# Mutating a nanobody against a bacterial UPF0102 protein

The target is ENM58_06780, a bacterial protein of the UPF0102 family, or possibly one domain of it.

Target sequence: MFWRRKPLSNVELGRLAERRAEKFLRSRGYKILHRNMRLRGGEIDIVADHKGTLVFVEVKARSSNEFGTPAEGVNERKRKRLINLALEYIARYENEWRDCRFDVVEVYMSRDGKVKQINLIQNAFDAQV

The site spans a helix and the loop and strand that follow it, along with residues near the C-terminus. The binder is a nanobody of 122 residues.

Starting design: QVQLVESGGGLVQAGGSLRLSCAASGRTSGILLLGWFRQAPGKERDIVAAIVLKLGLTYYADSVKGRFTISRDNAKNTVYLQMNSLKPEDTAVYYCNAYYLTASSGRLSASWGQGTQVTVSS

Folding the sequences together gives this model.
């Protein structure tokens, strides 16, 4: 083997996954409103408009060896945290309260940052059961 | 499925105070966020104040910060807006608004009240 893998840190993989998720969402007709939106309770990866609906997007970098397994739902603690962040965003930045939803983008990638596939899960909290 | 009823509006002199109430009824157990908006004649509806119910976090528009206070009564599903040091530019119809979870879906939906008139004379 002449060359070696160049592993990325979890932070680097996460940021790459977010950039790829953003590009993917734009190709699906999403208008990106904010990236890495900092709020008191934490950070929202992507805030977007999709056909008039306000969408809060969680980006998950997944190992390429997890490809083909069912998407796991956001655990209850993360779900509650995302809802609270969304409420903070809405209260501070929205002049018209409209319906909104939570989506997940899974980015399947190797440790060197090679992206194999991107999956979009709309209404990801509906898949809890 | 959430119904909101505003009350407490009226006519007041500049520098005066009013207390608005918003009573929520129906499927209130899913309400996560309550807020007040206002609309002056010929203008778009603007947010005034909001409260995230379970966290108790409050948010205010810059134009009312320090003068208005949002609060709640958990037992009655009622939110209040205490408005002090009122100015003529506070004249508007004030609307209560709620965000709640619909059915078990995880989507957030908005519901609006009918509005209550606040008029501040100089």
């Amino acid at each position: 083997m002449f060359w070696r893998r160049k592993p990325l840190s979890n932070v680097e993989l996460g940021r790459l996954a977010e950039r790829r998720a953003e590009k993917f969402l734009r190709s699906r007709g999403y208008k990106i409103l904010h990236r890495n939106m900092r709020l008191r309770g934490g950070e929202i990866d992507i805030v977007a408009d999709h056909k008039g609906t306000l969408v809060f997007v969680e980006v998950k970098a997944r190992s390429s060896n997890e490809f083909g397994t069912p998407a796991e739902g956001v655990n209850e603690r993360k779900r509650k945290r995302l809802i609270n962040l969304a409420l903070e965003y809405i209260a501070r930045y929205e002049n018209e309260w409209r319906d909104c939803r939570f989506d997940v983008v899974e980015v399947y990638m190797s440790r060197d940052g090679k992206v194999k596939q991107i999956n979009l899960i709309q209404n990801a909290f509906d898949a809890q059961v | 499925q959430v119904q909101l009823v505003e009350s407490g509006g009226g006519l007041v002199q500049a520098g005066g105070s009013l207390r608005l109430s918003c009573a929520a009824s129906g499927r209130t157990s899913g309400i996560l966020l309550l807020g007040w908006f206002r609309q002056a004649p010929g203008k778009e509806r603007d947010i005034v104040a909001a409260i995230v119910l379970k966290l108790g976090l409050t948010y205010y528009a810059d134009s009312v910060k320090g003068r208005f206070t949002i609060s709640r009564d958990n037992a009655k599903n009622t939110v209040y807006l205490q408005m002090n040091s009122l100015k003529p530019e506070d004249t508007a119809v004030y609307y209560c608004n709620a965000y709640y979870l619909t059915a078990s879906s995880g989507r957030l939906s908005a519901s609006w009240g009918q509005g209550t008139q606040v008029t501040v004379s100089s």

Each chain is numbered sequentially, with no antibody numbering scheme. All structures and binding effects here come from a prediction model, and none from a laboratory experiment. Each trial mutates the reference, meaning the best binder so far, and is compared with it.

## The helix and the loop after it

Q: Trial 1 changes CDR2 tyrosine 59 to phenylalanine. Tyr59 rests on the target's Glu88, Ala91 and Arg92. Would swapping the reference for this variant improve predicted binding?

A: No, it is a lateral change, and the reference stays. Phe59 touches the same residues, so the hydroxyl appears dispensable.

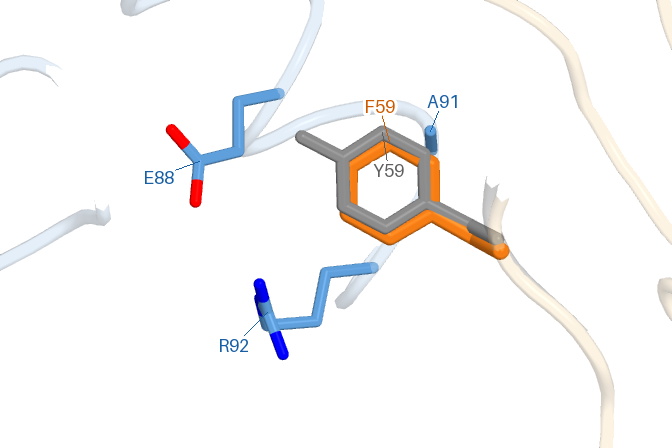
Tyrosine 59 to phenylalanine beside target Glu88, Ala91 and Arg92, with the old side chain gray, the new one orange and target residues blue. In every panel, a dashed line is a polar contact in that particular model; the discussion ignores those that don't recur across predictions.

Q: Trial 2 changes CDR3 asparagine 97 to lysine. Asn97 lies against the target's Trp97. Is the mutation predicted to be affinity-enhancing, affinity-reducing or neutral?

A: Neutral, and it is not kept. Lys97 still meets the tryptophan, whose ring can accommodate a lysine's long chain. Binder Tyr99 gains contact with target Leu87, while binder Leu33, Phe37 and Ala110 lose some packing, with no apparent net effect.

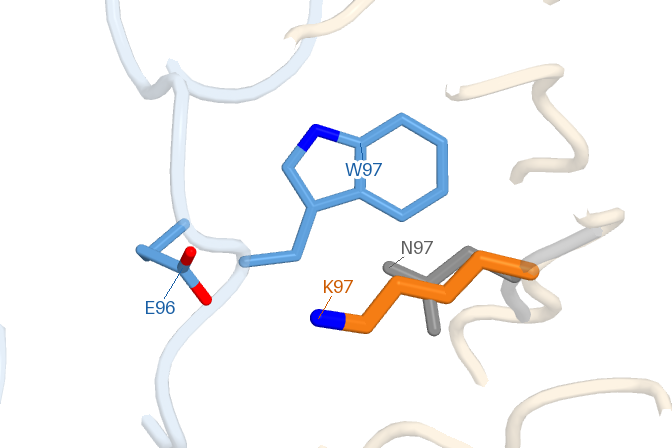
Asparagine 97 to lysine, with target Glu96 and Trp97.

Q: Trial 3 changes CDR3 serine 109 to histidine. Ser109 only grazes the target's Asp99. Is predicted binding stronger or weaker?

A: Neither; it is about equal, so Ser109 stays. His109 reaches Asp99 and hydrogen-bonds to it, but that bond may only replace one the aspartate already makes with water.

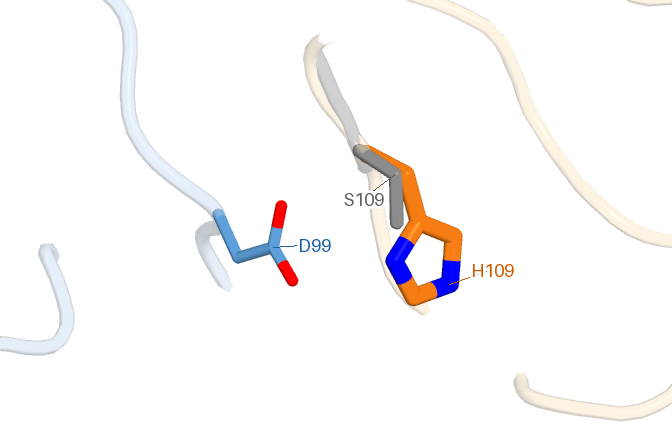
Serine 109 to histidine, with target Asp99.

## Around the target's Leu87 and Cys100

Q: Trial 4 changes CDR1 leucine 32 to tyrosine. Leu32 sits against the target's Leu87. Is modelled binding tightened or loosened?

A: Loosened, by the look of it, and the mutation is dropped. Tyr32 leaves Leu87 and hydrogen-bonds to the backbone of target Ala127, while binder Tyr99 picks up target Cys100. These gains probably fail to repay the lost packing on the helix.

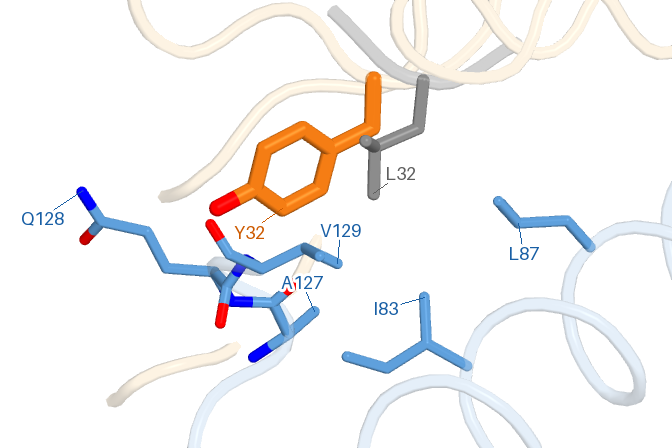
Leucine 32 to tyrosine, with target Ile83, Leu87 and Ala127.

Q: Trial 5 changes leucine 32 to glutamine and CDR3 serine 105 to threonine. Leu32 touches the target's Leu87, and Ser105 brushes its Phe125 and Asp126. Would ordering this variant give me a better predicted binder?

A: No, an equivalent one, so the reference stands. Thr105 merely skims Phe125. Gln32, unlike tyrosine, stays on Leu87, which suggests that keeping this contact matters more than being strictly nonpolar, though the pair is not separated.

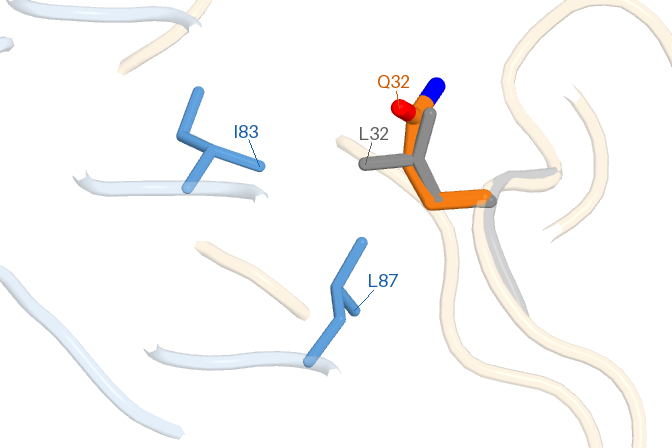
Leucine 32 to glutamine, with target Ile83 and Leu87.

Q: Trial 6 changes tyrosine 59 to tryptophan and CDR3 tyrosine 99 to tryptophan. Tyr59 lies along the target helix. Tyr99 packs against target Ile90, Trp97 and Arg98 and hydrogen-bonds to the Arg98 backbone. Would this variant improve on the reference's predicted binding?

A: No, it is a large setback and is discarded. The model cannot place the binder reliably, so there are no new contacts to read. Either larger ring could crowd the interface, and neither can be singled out.

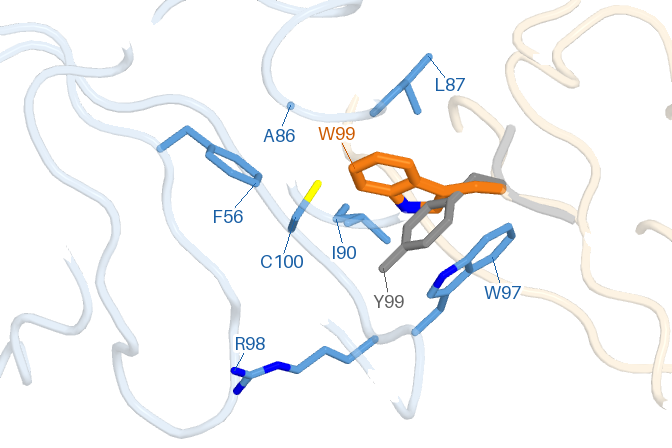
Tyrosine 99 to tryptophan, with target Leu87, Ile90, Trp97, Arg98 and Cys100.

Q: Trial 7 changes CDR1 glycine 35 to serine and CDR3 leucine 108 to phenylalanine. Gly35 scarcely reaches the target's Trp97. Leu108 nestles against target Cys100 and Phe102 and forms a backbone-to-backbone hydrogen bond with Cys100. Does the prediction class this pair as affinity-enhancing, affinity-reducing or neutral?

A: Strongly affinity-reducing, so neither mutation is kept. Again no trustworthy binding arrangement emerges. Serine may take up space beside Trp97, or phenylalanine may pry apart the paired backbones; this trial cannot say which.

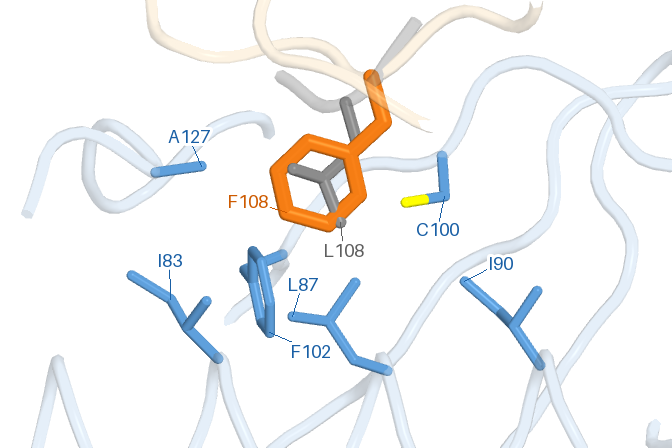
Leucine 108 to phenylalanine, with target Leu87, Ile90, Cys100 and Phe102.

## The surface at the target's Ile90 and Trp97

Q: Trial 8 changes tyrosine 99 to leucine. Tyr99 spans the target's Ile90, Trp97 and Arg98, with its hydrogen bond to the Arg98 backbone. Is predicted binding stronger or weaker?

A: Stronger, and this variant becomes the reference. Leu99 keeps only the Ile90 contact, and binder Leu55 slips off target Asn84. The shorter contact list does not explain the gain. One possibility is that a compact aliphatic side chain seats better here than a ring.

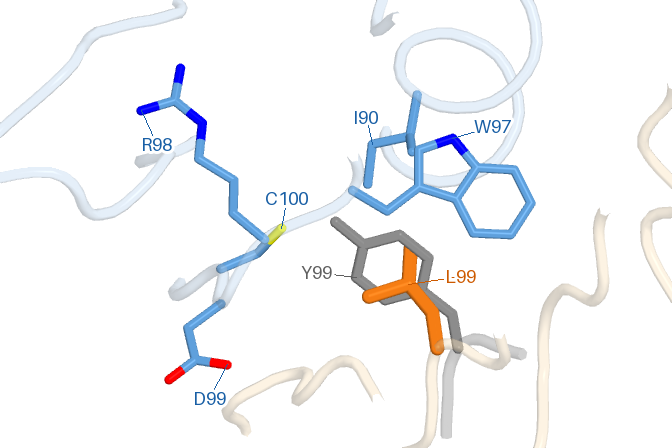
Tyrosine 99 to leucine, with target Ile90, Trp97 and Arg98.

Q: Trial 9 changes CDR1 leucine 33 to proline. In the current reference, Leu33 touches the target's Ile90, Ala91 and Trp97. Is modelled binding tightened or loosened?

A: Greatly loosened, it seems, so Leu33 stays. Pro33 touches Leu87 and Trp97 but loses Ile90 and Ala91, and binder Arg107 loses its hydrogen bond to target Asn123. Binder Lys54 moves away from the like charge of target Lys80, evidently without compensating. Proline probably covers this hydrophobic patch poorly and may distort the binder's backbone.

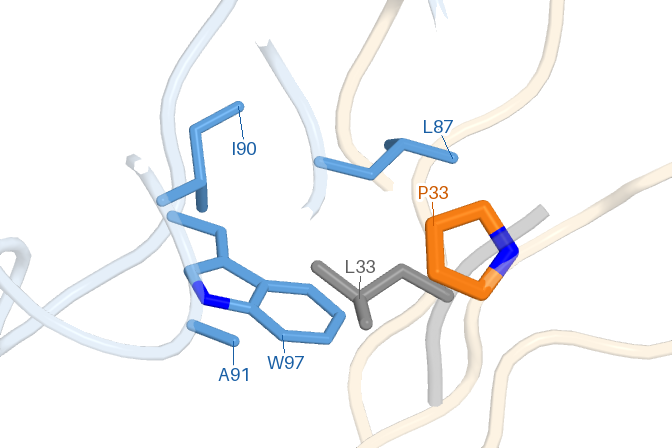
Leucine 33 to proline, with target Leu87, Ile90, Ala91 and Trp97.

Q: Trial 10 changes leucine 99 to phenylalanine. Leu99 rests on the target's Ile90. Would ordering this variant give me a better predicted binder?

A: No, a far worse one, and Leu99 remains. Phe99 touches more of the target, adding Leu87, Trp97 and Cys100, and binder Leu101 and Leu108 reach target Ala127. As with Pro33, however, the Arg107 bond to Asn123 disappears and Lys54 leaves Lys80. The ring may wedge in and shift the binder, whereas the original tyrosine's hydrogen bond perhaps partly offset its bulk.

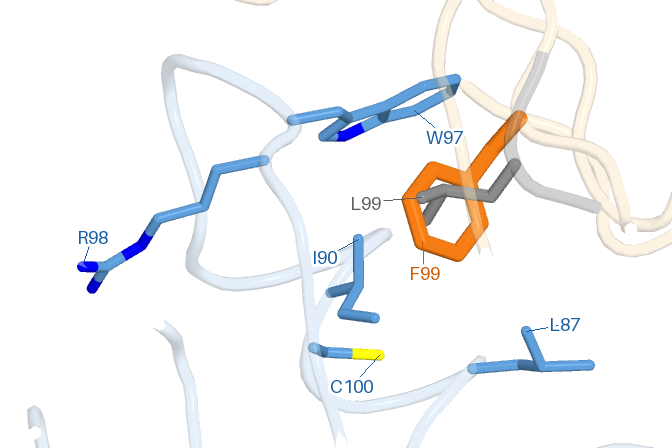
Leucine 99 to phenylalanine, with target Leu87, Ile90, Trp97 and Cys100.

Q: Trial 11 changes CDR3 alanine 110 to leucine. Ala110 touches the target's Trp97 and Arg98, and its backbone hydrogen-bonds to target Asp99. Would swapping in this variant improve predicted binding?

A: Yes, it is an improvement and becomes the reference. Leu110 keeps the same partners and the backbone bond. Its larger side chain likely buries more of the tryptophan ring and the arginine's nonpolar stem.

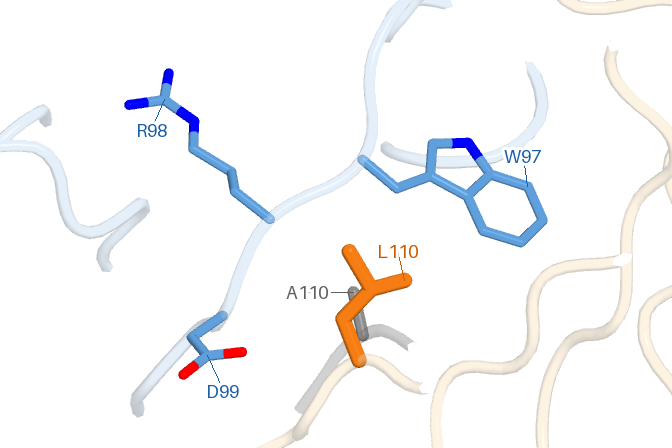
Alanine 110 to leucine, with target Trp97, Arg98 and Asp99.

## The CDR2 side of the interface

Q: Trial 12 changes tyrosine 59 to threonine. Tyr59 now contacts the target's Ala91 and Arg92. Is the predicted effect affinity-enhancing, affinity-reducing or neutral?

A: Neutral, so the reference is unchanged. Thr59 keeps both partners and hydrogen-bonds to the Ala91 backbone, while binder Leu57 settles onto target Glu88 and Arg92. These additions may simply make up for the missing ring.

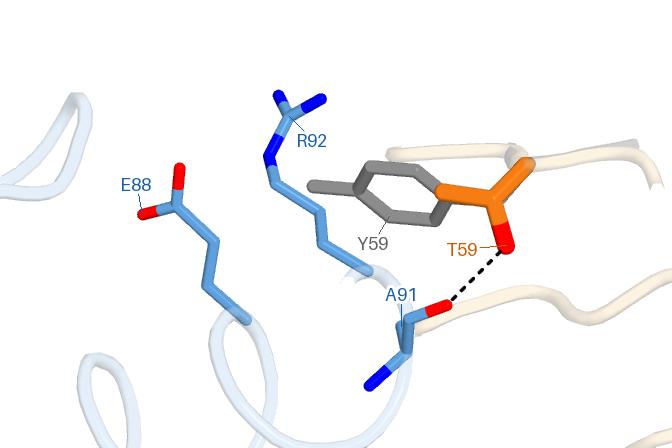
Tyrosine 59 to threonine, with target Glu88, Ala91 and Arg92.

Q: Trial 13 changes CDR2 leucine 57 to tyrosine. Leu57 leans on the target's Arg40. Does the model make binding stronger or weaker?

A: Neither; it is about equal, and Leu57 stays. Tyr57 also lies against Arg40. Aromatic rings can stack well with arginine, but this loop residue may be too mobile to reward that.

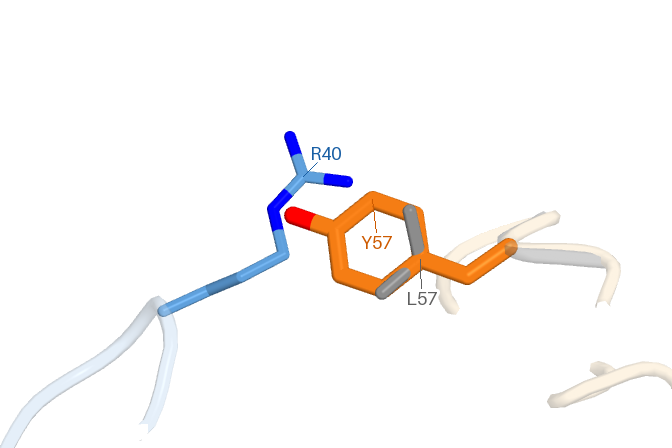
Leucine 57 to tyrosine, with target Arg40.

Q: Trial 14 changes tyrosine 59 to methionine, at the contact with target Ala91 and Arg92. Is predicted binding tightened or loosened?

A: Seemingly neither, so it is not adopted. Met59 touches both residues, and binder Leu57 gains target Glu88. A flexible nonpolar chain apparently covers this spot as well as a ring does.

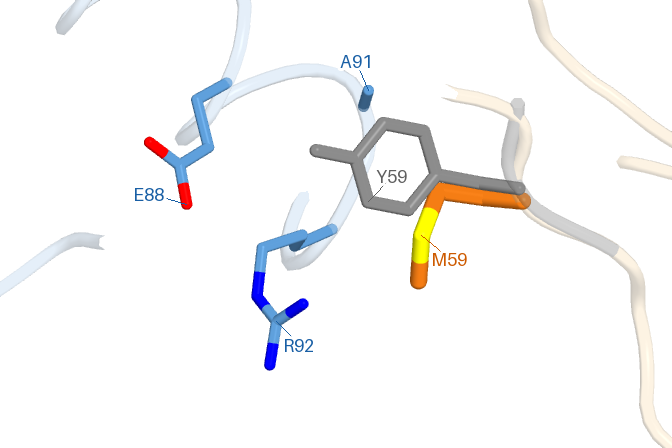
Tyrosine 59 to methionine, with target Glu88, Ala91 and Arg92.

Q: Trial 15 changes tyrosine 59 to isoleucine, again facing target Ala91 and Arg92. Would ordering it give me a better predicted binder?

A: No, an equivalent one, and Tyr59 remains. Ile59 holds the same contacts, and Leu57 again reaches Glu88. Every single mutation tried at 59 preserves the packing on Ala91 and Arg92, which may be all the position needs.

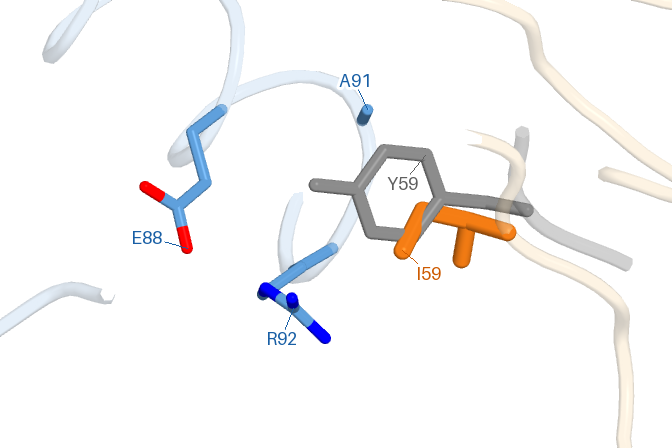
Tyrosine 59 to isoleucine, with target Glu88, Ala91 and Arg92.

Q: Trial 16 changes CDR2 lysine 54 to serine and serine 105 to threonine. Lys54 has no consistent partner on the target, and Ser105 brushes target Phe125 and Asp126. Would this variant improve on the reference's predicted binding?

A: Yes, it is an improvement, and both mutations are carried forward. Ser54 hydrogen-bonds to target Asn84, Thr105 lightly touches target Asn123 and Phe125, and binder Leu108 gains target Leu87. The new bond may help, as may removing a positive charge seen earlier near target Lys80. Neither mutation is tested alone, so the credit belongs to the pair.

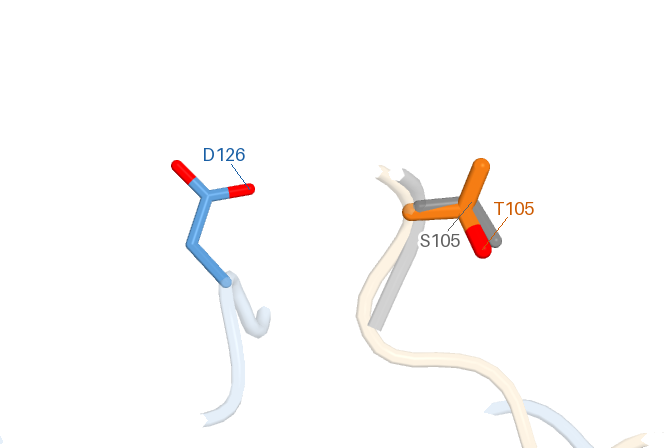
Serine 105 to threonine, with target Asp126.

## The whole complex

The best design overall carries lysine 54 to serine, tyrosine 99 to leucine, serine 105 to threonine and alanine 110 to leucine. It is predicted to bind far better than the starting design, and its interface is modelled with confidence.

Final design: QVQLVESGGGLVQAGGSLRLSCAASGRTSGILLLGWFRQAPGKERDIVAAIVLSLGLTYYADSVKGRFTISRDNAKNTVYLQMNSLKPEDTAVYYCNALYLTASTGRLSLSWGQGTQVTVSS

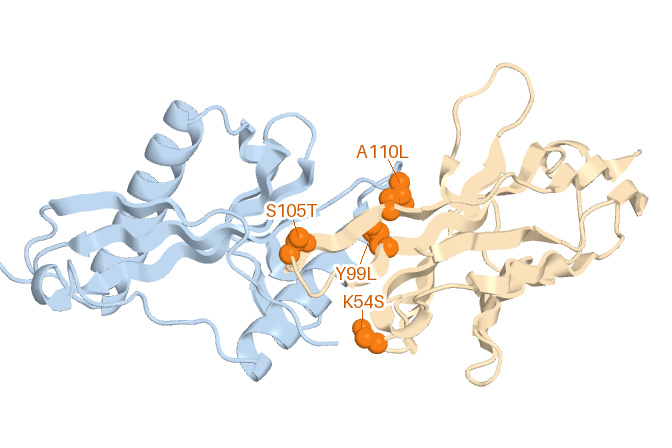
The final complex, with the target pale blue, the binder pale orange and the side chains that differ from the start as orange spheres.

## What this target wants from a binder

The predictions favor close, mostly aliphatic packing on the target's Leu87, Ile90, Ala91 and Trp97. Binder positions 33, 99 and 110 each do best with leucine among the residues tried, and position 32 appears to need a side chain that stays on Leu87. Binder Phe37, Ile47, Ala50 and Asn97 complete the enclosure of the tryptophan.

Around that core, the favored design hydrogen-bonds through binder Leu108 to target Cys100, Leu110 to Asp99, Arg107 to Asn123 and Ser54 to Asn84, with Ser54 supported only alongside Thr105. Binder position 59 accepts tyrosine, phenylalanine, threonine, methionine or isoleucine, and the mutations tried at 57, 97 and 109 make little predicted difference.

The predictions disfavor aromatic rings at binder positions 32 and 99, proline at 33, tryptophans at 59 and 99 together, and Ser35 combined with Phe108. An extra contact or hydrogen bond does not by itself signal stronger predicted binding; a good fit on the hydrophobic patch appears to matter more.